Reading the interface of a minibinder against a YchJ-like protein

The target is a YchJ-like middle NTF2-like domain-containing protein from Gammaproteobacteria, possibly a single domain of it. Its binding site spans helices, strands and loops, mixing acidic, polar and hydrophobic side chains.

Target sequence: MSVCPCTSGKAFNTCCGRFIFSSKADLQRKPAAKTPEQLMRSRFTAYALGNYGDYLLATWWPLTSQHLSSVELSQKSCEWVRLDVLEKGQKGNDGWVSFCAWYLDENGSEQAMCERSTFKRENGRWYYVDGDVS

The starting design, a helical minibinder of 81 residues: SLLKEIDEFAKKVRENKDVKKDAEEFKKIFKKFKEKVDKKKAKEEIELLERLLKRLERAKSKSQIREILNQMIRLMQAVLQ

Modelled complex:
């Protein structure tokens, strides 16, 4: 039983694996993430595993995801190794998550990308909107 | 033409290993783009490009930089076509 890439400490099947899919055809078949944090963790896992560009686009706010490519989002171009959720919340259909995502640079050193991401819920589904990277 | 220049830059970004250099070159192309386009007709696209440029300036990983550049390039291509 594989541990979830999102470093929640849970098994993949009972964590992000509940939500992610490799094909748009599975959108209605898989359960949607119920909180901004669940969505954010699942999107991190999709980036870390590669080959989940359709999931990334399906969970991305349409206005801010214009002209992104599922093929390119599916590329595993960086080794994501750890995710630290620092703060999270929601109010109505608005949500946020502050986190640091850790990756290995070309020298094998851990580097952090920290972001405060914002989310919107529409028709019962959360979408990633945008983020301030630091 | 500017569209041809952007198309050639897109090829460079896909092939080049120095994405930070590509990000700096992008700023010059974006300036030309803003001078050429009708800002009233492309207002929403320019606003999205400006937000993406801010993210690009703060992006640290190669994959994030390339992802942002490709999105901005395609948006500019769509506006100029």
């Amino acid at each position: 039983m594989s541990v979830c890439p999102c470093t929640s400490g849970k098994a993949f099947n009972t964590c992000c694996g509940r939500f992610i899919f490799s094909s748009k055809a599975d959108l209605q078949r898989k359960p949607a993430a119920k909180t901004p944090e669940q969505l954010m963790r699942s999107r991190f896992t999709a980036y870390a595993l590669g080959n989940y560009g359709d999931y990334l686009l399906a969970t991305w706010w349409p206005l801010t995801s214009q002209h992104l490519s599922s093929v390119e989002l599916s590329q595993k171009s960086c080794e994501w190794v750890r995710l630290d959720v620092l703060e999270k919340g929601q109010k109505g259909n608005d949500g946020w998550v502050s986190f640091c995502a850790w990756y290995l640079d070309e020298n094998g050193s851990e580097q952090a990308m920290c972001e405060r991401s914002t989310f919107k819920r529409e028709n019962g589904r959360w979408y990633y909107v945008d983020g301030d990277v630091s | 033409s500017l569209l041809k220049e952007i198309d050639e830059f897109a090829k460079k970004v896909r092939e080049n290993k120095d994405v930070k250099k590509d990000a700096e070159e992008f700023k010059k192309i974006f300036k030309k783009f803003k001078e050429k386009v009708d800002k009233k007709k492309a207002k929403e696209e320019i606003e999205l490009l400006e937000r993406l440029l801010k993210r690009l300036e703060r992006a640290k990983s190669k994959s994030q930089i390339r992802e942002i550049l490709n999105q901005m390039i395609r948006l500019m291509q769509a506006v100029l076509q």

All structures and effects on binding here are computed, not measured, and reflect how a structure prediction model judges the interface. Each trial mutates the current lead, the best-scoring binder so far.

Problem 1. What do p.Ser63Val, p.Gln64Met and p.Arg74Lys, all in binder helix 4, do together?

Solution. The variant scores below the starting design. Originally, Ser63 rests against target Ser77, Gln64 grazes target Met113, and Arg74 lies against target His67 while forming a salt bridge with target Glu72. The model cannot place the variant reliably, and no single mutation can be blamed.

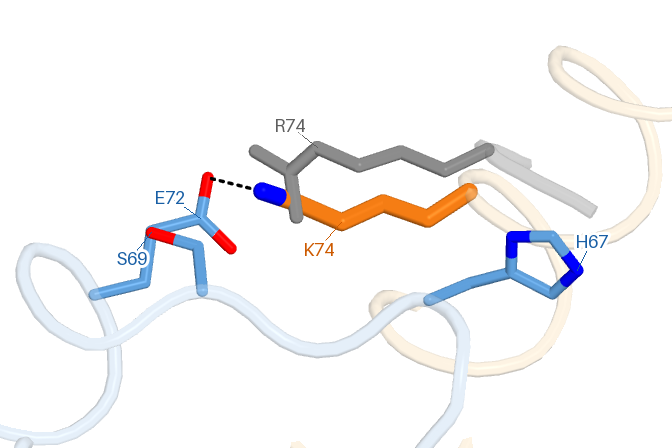
Binder p.Arg74Lys beside target His67, Ser69 and Glu72, with the old side chain gray, the new one orange and target residues blue. These views use one predicted model apiece and draw its polar contacts as dashes; the discussion ignores those that don't recur across predictions.

Problem 2. How does p.Leu75Glu in helix 4 fare?

Solution. It is predicted to be deleterious. Binder Leu75 packs against target His67, whereas the glutamate variant has no dependable placement. A charged group probably substitutes poorly for that nonpolar surface.

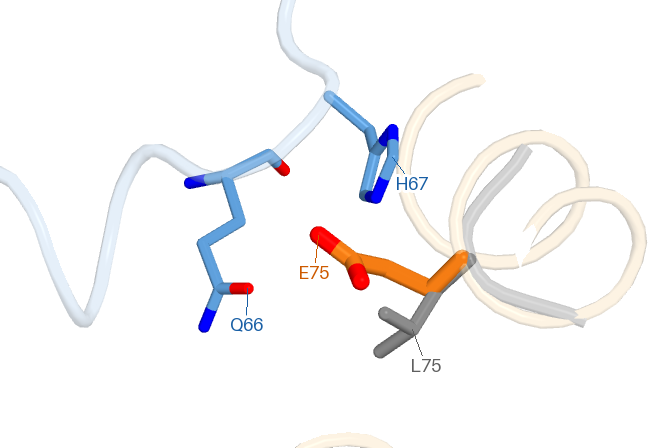
Binder p.Leu75Glu, overlaid on the earlier pose, near target Gln66 and His67.

Problem 3. What follows from p.Arg58Lys in helix 3?

Solution. This design scores above the start and becomes the current lead. Lysine keeps the positive charge and leans on target Val133 just as arginine does. Elsewhere, binder Ser63 gains a hydrogen bond to target Ser77, but the contacts at the mutated position do not explain the improvement.

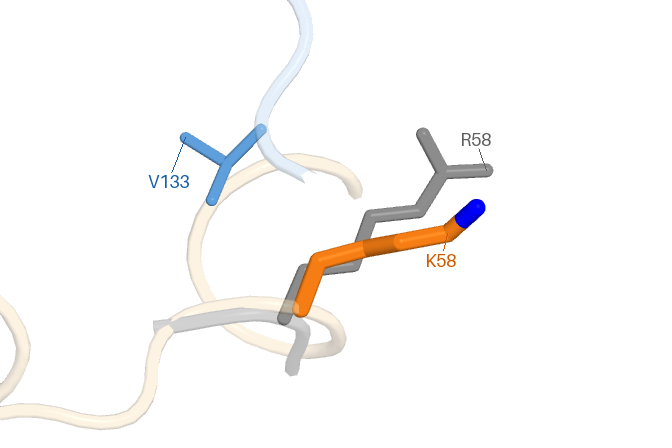
Binder p.Arg58Lys beside target Val133.

Problem 4. What happens with p.Arg51Leu and p.Arg55Leu in helix 3, plus p.Arg74Ile in helix 4?

Solution. By the model, binding is far less likely. In the current lead, these arginines form salt bridges with target Asp130, Glu115 and Glu72, respectively. Hydrophobic replacements cannot pair with those acids, which may be why no convincing complex emerges.

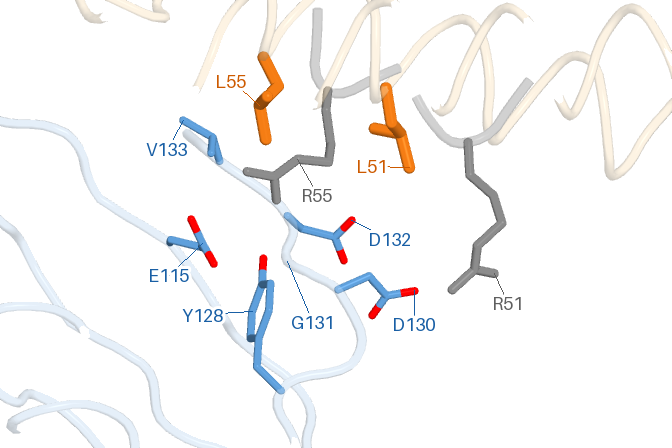
Binder p.Arg55Leu and p.Arg51Leu near target Glu115, Tyr128 and Asp130.

Problem 5. What is the effect of p.Arg74His alone?

Solution. It is predicted to be strongly deleterious. Binder Arg74 packs against target His67, hydrogen bonds to its backbone and pairs with target Glu72. Histidine, shorter and mostly uncharged, seems unable to cover these roles, though its own contacts are uncertain.

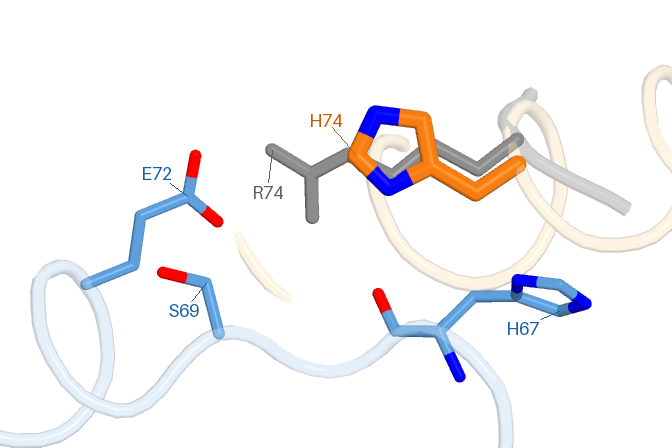
Binder p.Arg74His with target His67, Ser69 and Glu72.

Problem 6. Where does p.Ser63Ile rank?

Solution. It scores far below the current lead. Binder Ser63 touches and hydrogen bonds to target Ser77, while the variant cannot be positioned with confidence. Isoleucine lacks a hydroxyl and branches close to the backbone, like the valine tried earlier, and may fit awkwardly here.

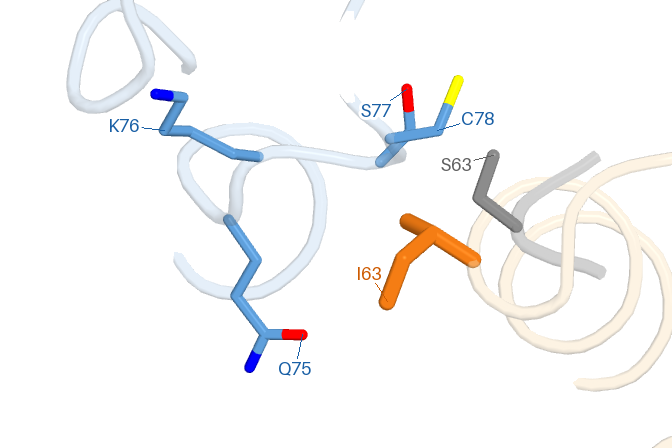
Binder p.Ser63Ile alongside target Gln75, Lys76, Ser77 and Cys78.

Problem 7. How does the model respond to p.Arg55Thr?

Solution. It finds the design much less likely to bind. Beyond its salt bridge to target Glu115, binder Arg55 hydrogen bonds to target Tyr128 and the backbone of target Gly131. Threonine is presumably too short for this network, and the modelled docking becomes unreliable.

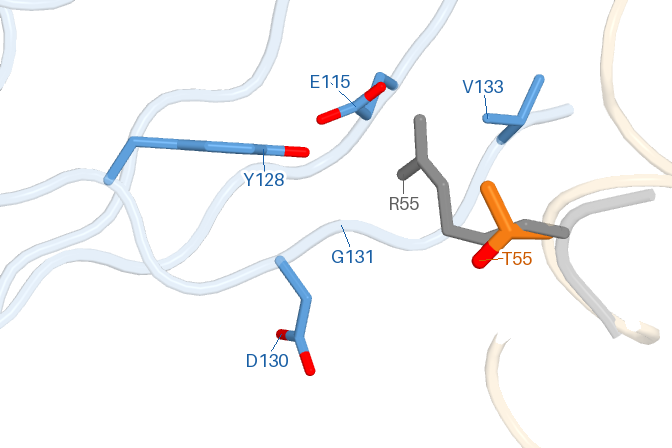
Binder p.Arg55Thr, overlaid on the earlier pose, near target Glu115, Tyr128 and Gly131.

Problem 8. What comes of combining p.Ser61Ile, in the loop before helix 4, with p.Gln64Val and p.Glu67Arg in that helix?

Solution. The combination is predicted to be highly deleterious. Beforehand, Ser61 meets target Tyr103, Gln64 brushes target Met113 and Val133, and Glu67 lies on target Leu73. Afterwards, no trustworthy arrangement remains. This trial cannot separate the added branching from the charge reversal.

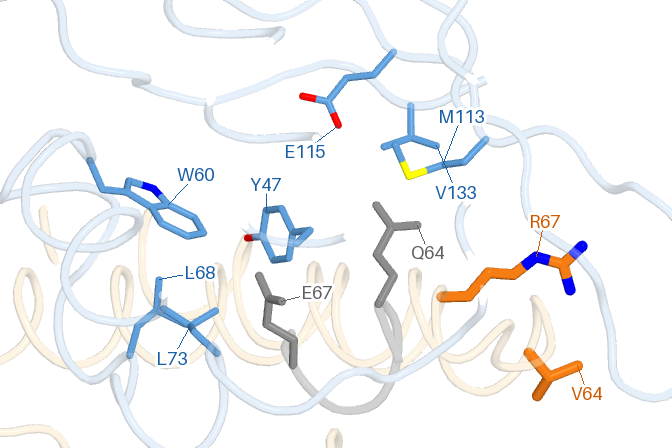
Binder p.Glu67Arg and p.Gln64Val, overlaid on the earlier pose, near target Leu73, Met113 and Val133.

Problem 9. What does p.Arg74Tyr do?

Solution. The variant scores far below the current lead, with its placement unresolved. A tyrosine ring could in principle stack on target His67, but it offers target Glu72 no positive charge, suggesting that bulk alone cannot replace arginine.

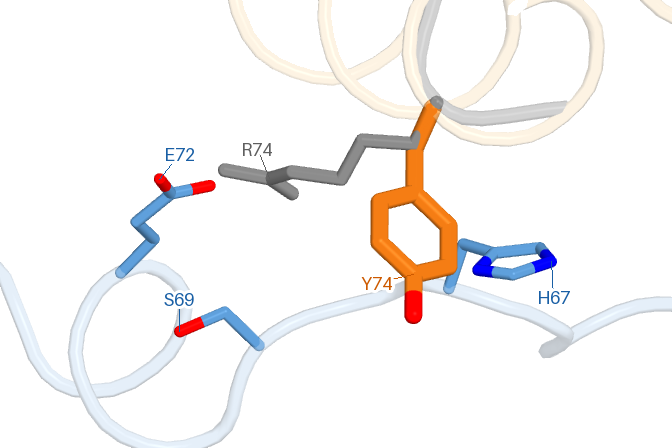
Binder p.Arg74Tyr, overlaid on the earlier pose, with target His67, Ser69 and Glu72.

Problem 10. How do p.Lys62Tyr, p.Glu67Ile and p.Gln71Trp in helix 4 fare together?

Solution. They make binding much less likely, by the model. In the current lead, Lys62 pairs with target Glu106 and Glu67 contacts target Leu73. Binder Gln71 sits against target Leu68 and hydrogen bonds to the backbone of target Thr64 and Gln66. The variant yields no credible complex, and crowding by tryptophan and the loss of lysine's charge are both possible causes.

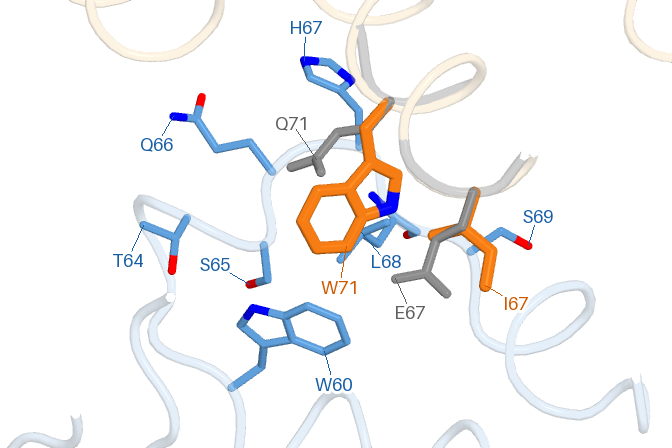
Binder p.Gln71Trp and p.Glu67Ile, overlaid on the earlier pose, near target Thr64, Gln66 and Leu68.

Problem 11. What is predicted for p.Asn70Lys in helix 4?

Solution. It is predicted to be neutral and is not kept. Asparagine only skims target Glu72, whereas lysine forms a salt bridge with it. Binder Arg55 also gains contact with target Val133, and binder Ser63 shifts its hydrogen bond to the backbone of target Ser77. Perhaps the new bridge adds little because binder Arg74 already engages that acid.

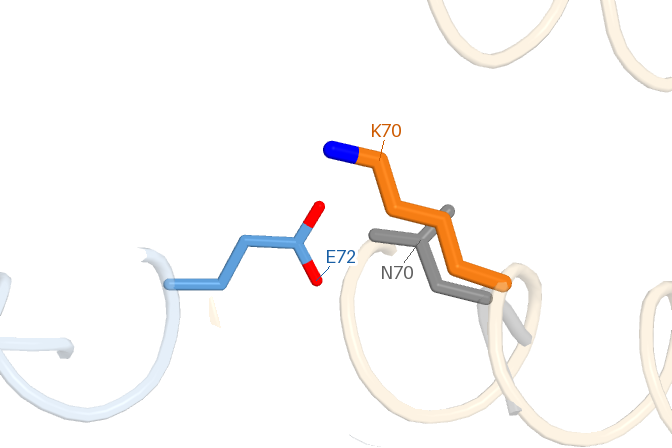
Binder p.Asn70Lys beside target Glu72.

Problem 12. Where does p.Arg55Glu rank?

Solution. It scores far below the current lead, and the model settles on no reliable pose. Replacing arginine's salt bridge and hydrogen bonds with a negative charge near target Glu115 and Asp130 probably turns attraction into repulsion.

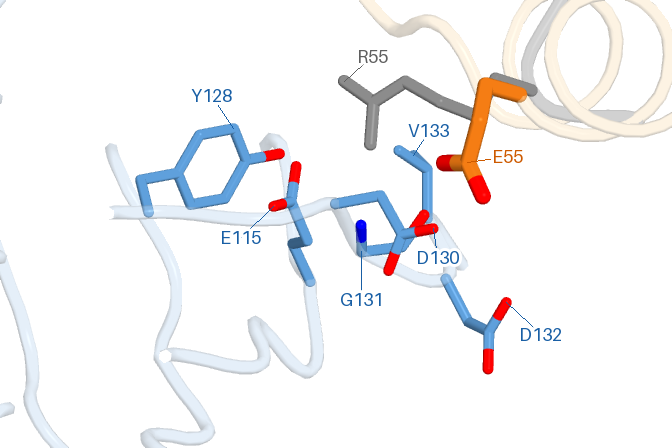
Binder p.Arg55Glu, overlaid on the earlier pose, near target Glu115, Tyr128 and Asp130.

Problem 13. What happens with p.Glu67Arg by itself?

Solution. The mutation is predicted to be beneficial and joins Lys58 in the current lead. Both side chains lie on target Leu73, and binder Ser63 loses its hydrogen bond to target Ser77, so the contacts offer no clear explanation. Removing a negative charge near target Glu72 may help. The drop in trial 8 now appears to involve one or both of the accompanying mutations.

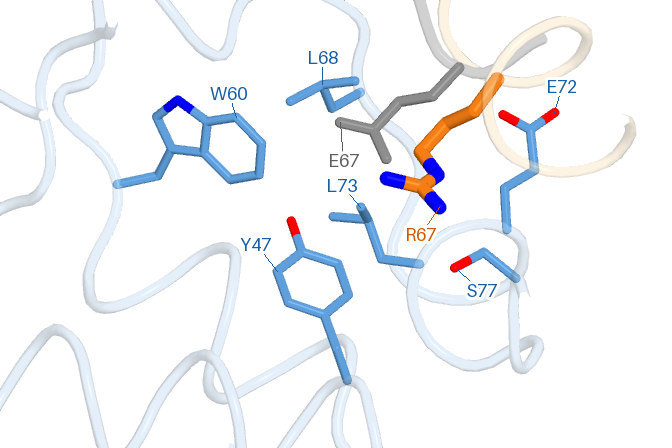
Binder p.Glu67Arg among target Tyr47, Glu72 and Leu73.

Problem 14. What is the joint effect of p.Arg67Ile, p.Gln71Leu and p.Arg74Gln?

Solution. The model rates this design far less likely to bind and leaves its position in doubt. Isoleucine might preserve packing on target Leu73, but leucine cannot make binder Gln71's hydrogen bonds to the target backbone, and glutamine cannot reproduce binder Arg74's salt bridge. Their individual costs are unknown.

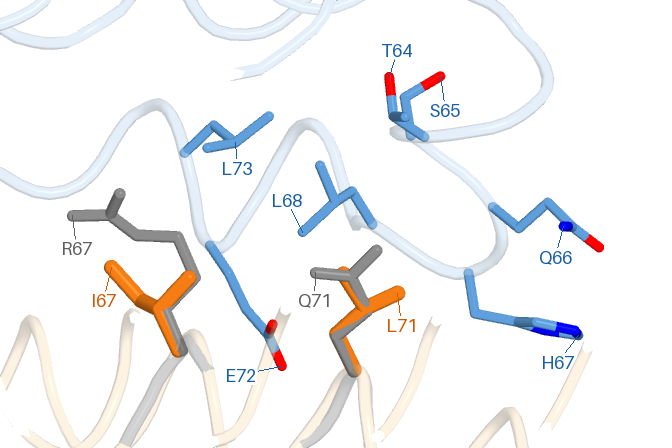
Binder p.Arg67Ile and p.Gln71Leu, overlaid on the earlier pose, near target Thr64, Gln66 and Leu73.

Problem 15. How does the loop mutation p.Ser61Pro fare?

Solution. It scores above the current lead and is carried forward. Binder Ser61 at this stage only grazes target Ser77, while proline nestles against target Tyr103. The salt bridge from binder Lys62 to target Glu106 also reappears. Proline's ring suits aromatic surfaces and may steady the turn into helix 4.

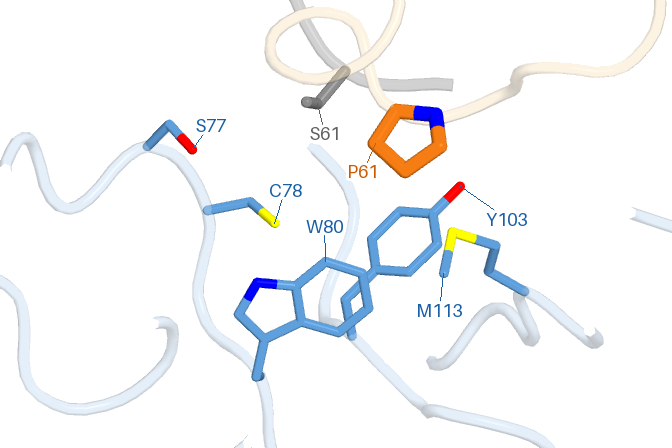
Binder p.Ser61Pro near target Ser77, Tyr103 and Met113.

Problem 16. What follows from p.Gln71Asp?

Solution. A strongly deleterious effect is predicted, with no dependable pose. Aspartate is shorter than glutamine and lacks its amide hydrogen donor, so it probably cannot maintain the bonds to the backbone of target Thr64 and Gln66. It would also put a charge beside target Leu68.

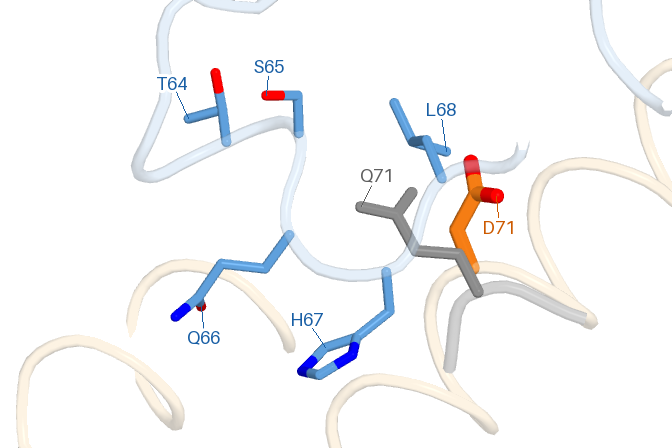
Binder p.Gln71Asp with target Thr64, Gln66 and Leu68.

Problem 17. What do p.Lys58Arg, p.Ser63Tyr and p.Arg67Gln do together?

Solution. The design is more likely to bind, by the model, and all three are kept. Restored Arg58 still leans on target Val133. Where serine meets only target Ser77, binder Tyr63 spreads across target Tyr47, Ser77, Cys78 and Trp80. Binder Gln67 retains contact with target Leu73 and adds a hydrogen bond to target Tyr47. The aromatic packing and new bond are plausible contributors, but neither is tested alone.

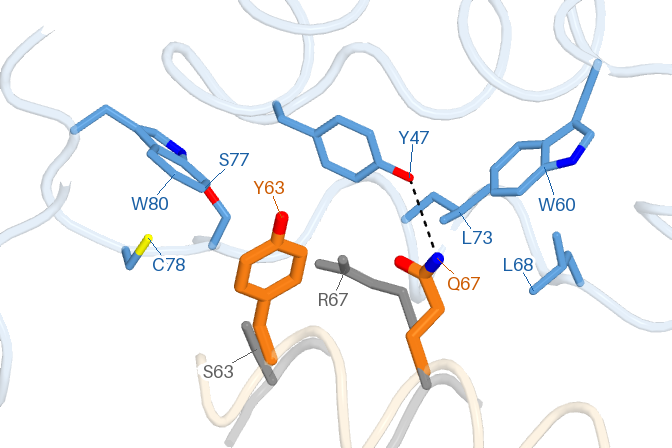
Binder p.Ser63Tyr and p.Arg67Gln among target Tyr47, Leu73, Ser77, Cys78 and Trp80.

This last design is the best overall and scores far above the start, with a confidently predicted interface. Its net mutations are p.Ser61Pro, p.Ser63Tyr and p.Glu67Gln.

Final sequence: SLLKEIDEFAKKVRENKDVKKDAEEFKKIFKKFKEKVDKKKAKEEIELLERLLKRLERAKPKYQIRQILNQMIRLMQAVLQ

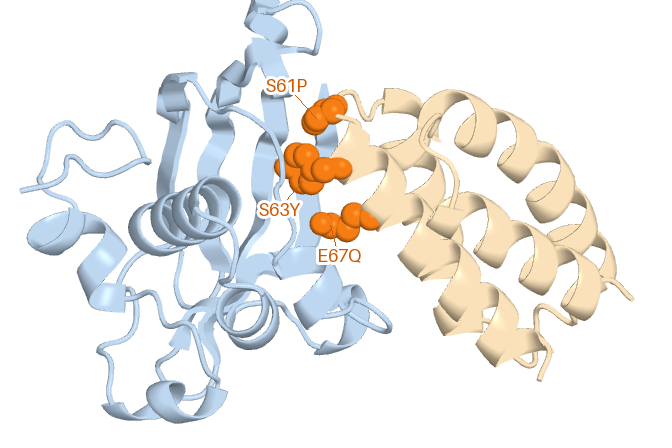
The final complex, with the target pale blue, the binder pale orange and side chains that differ from the start as orange spheres.

Against this target, the predictions favor long polar side chains at three binder positions: Arg55 for the network around target Glu115, Tyr128, Asp130 and Gly131, Gln71 for the backbone of target Thr64 and Gln66, and Arg74 for target His67 and Glu72. Nonpolar binder Leu75 adds packing on target His67. Binder Leu48, Arg51 and Lys62 meet target Thr64, Asp130 and Glu106, respectively, though none is tested alone.

Around this core, they favor a binder with proline at 61, lysine or arginine at 58, and arginine over glutamate at 67, with the top design pairing glutamine at 67 with tyrosine at 63. They argue against acids at 55, 71 or 75, isoleucine at 63, and trading the arginines at 55 and 74 for short or uncharged side chains.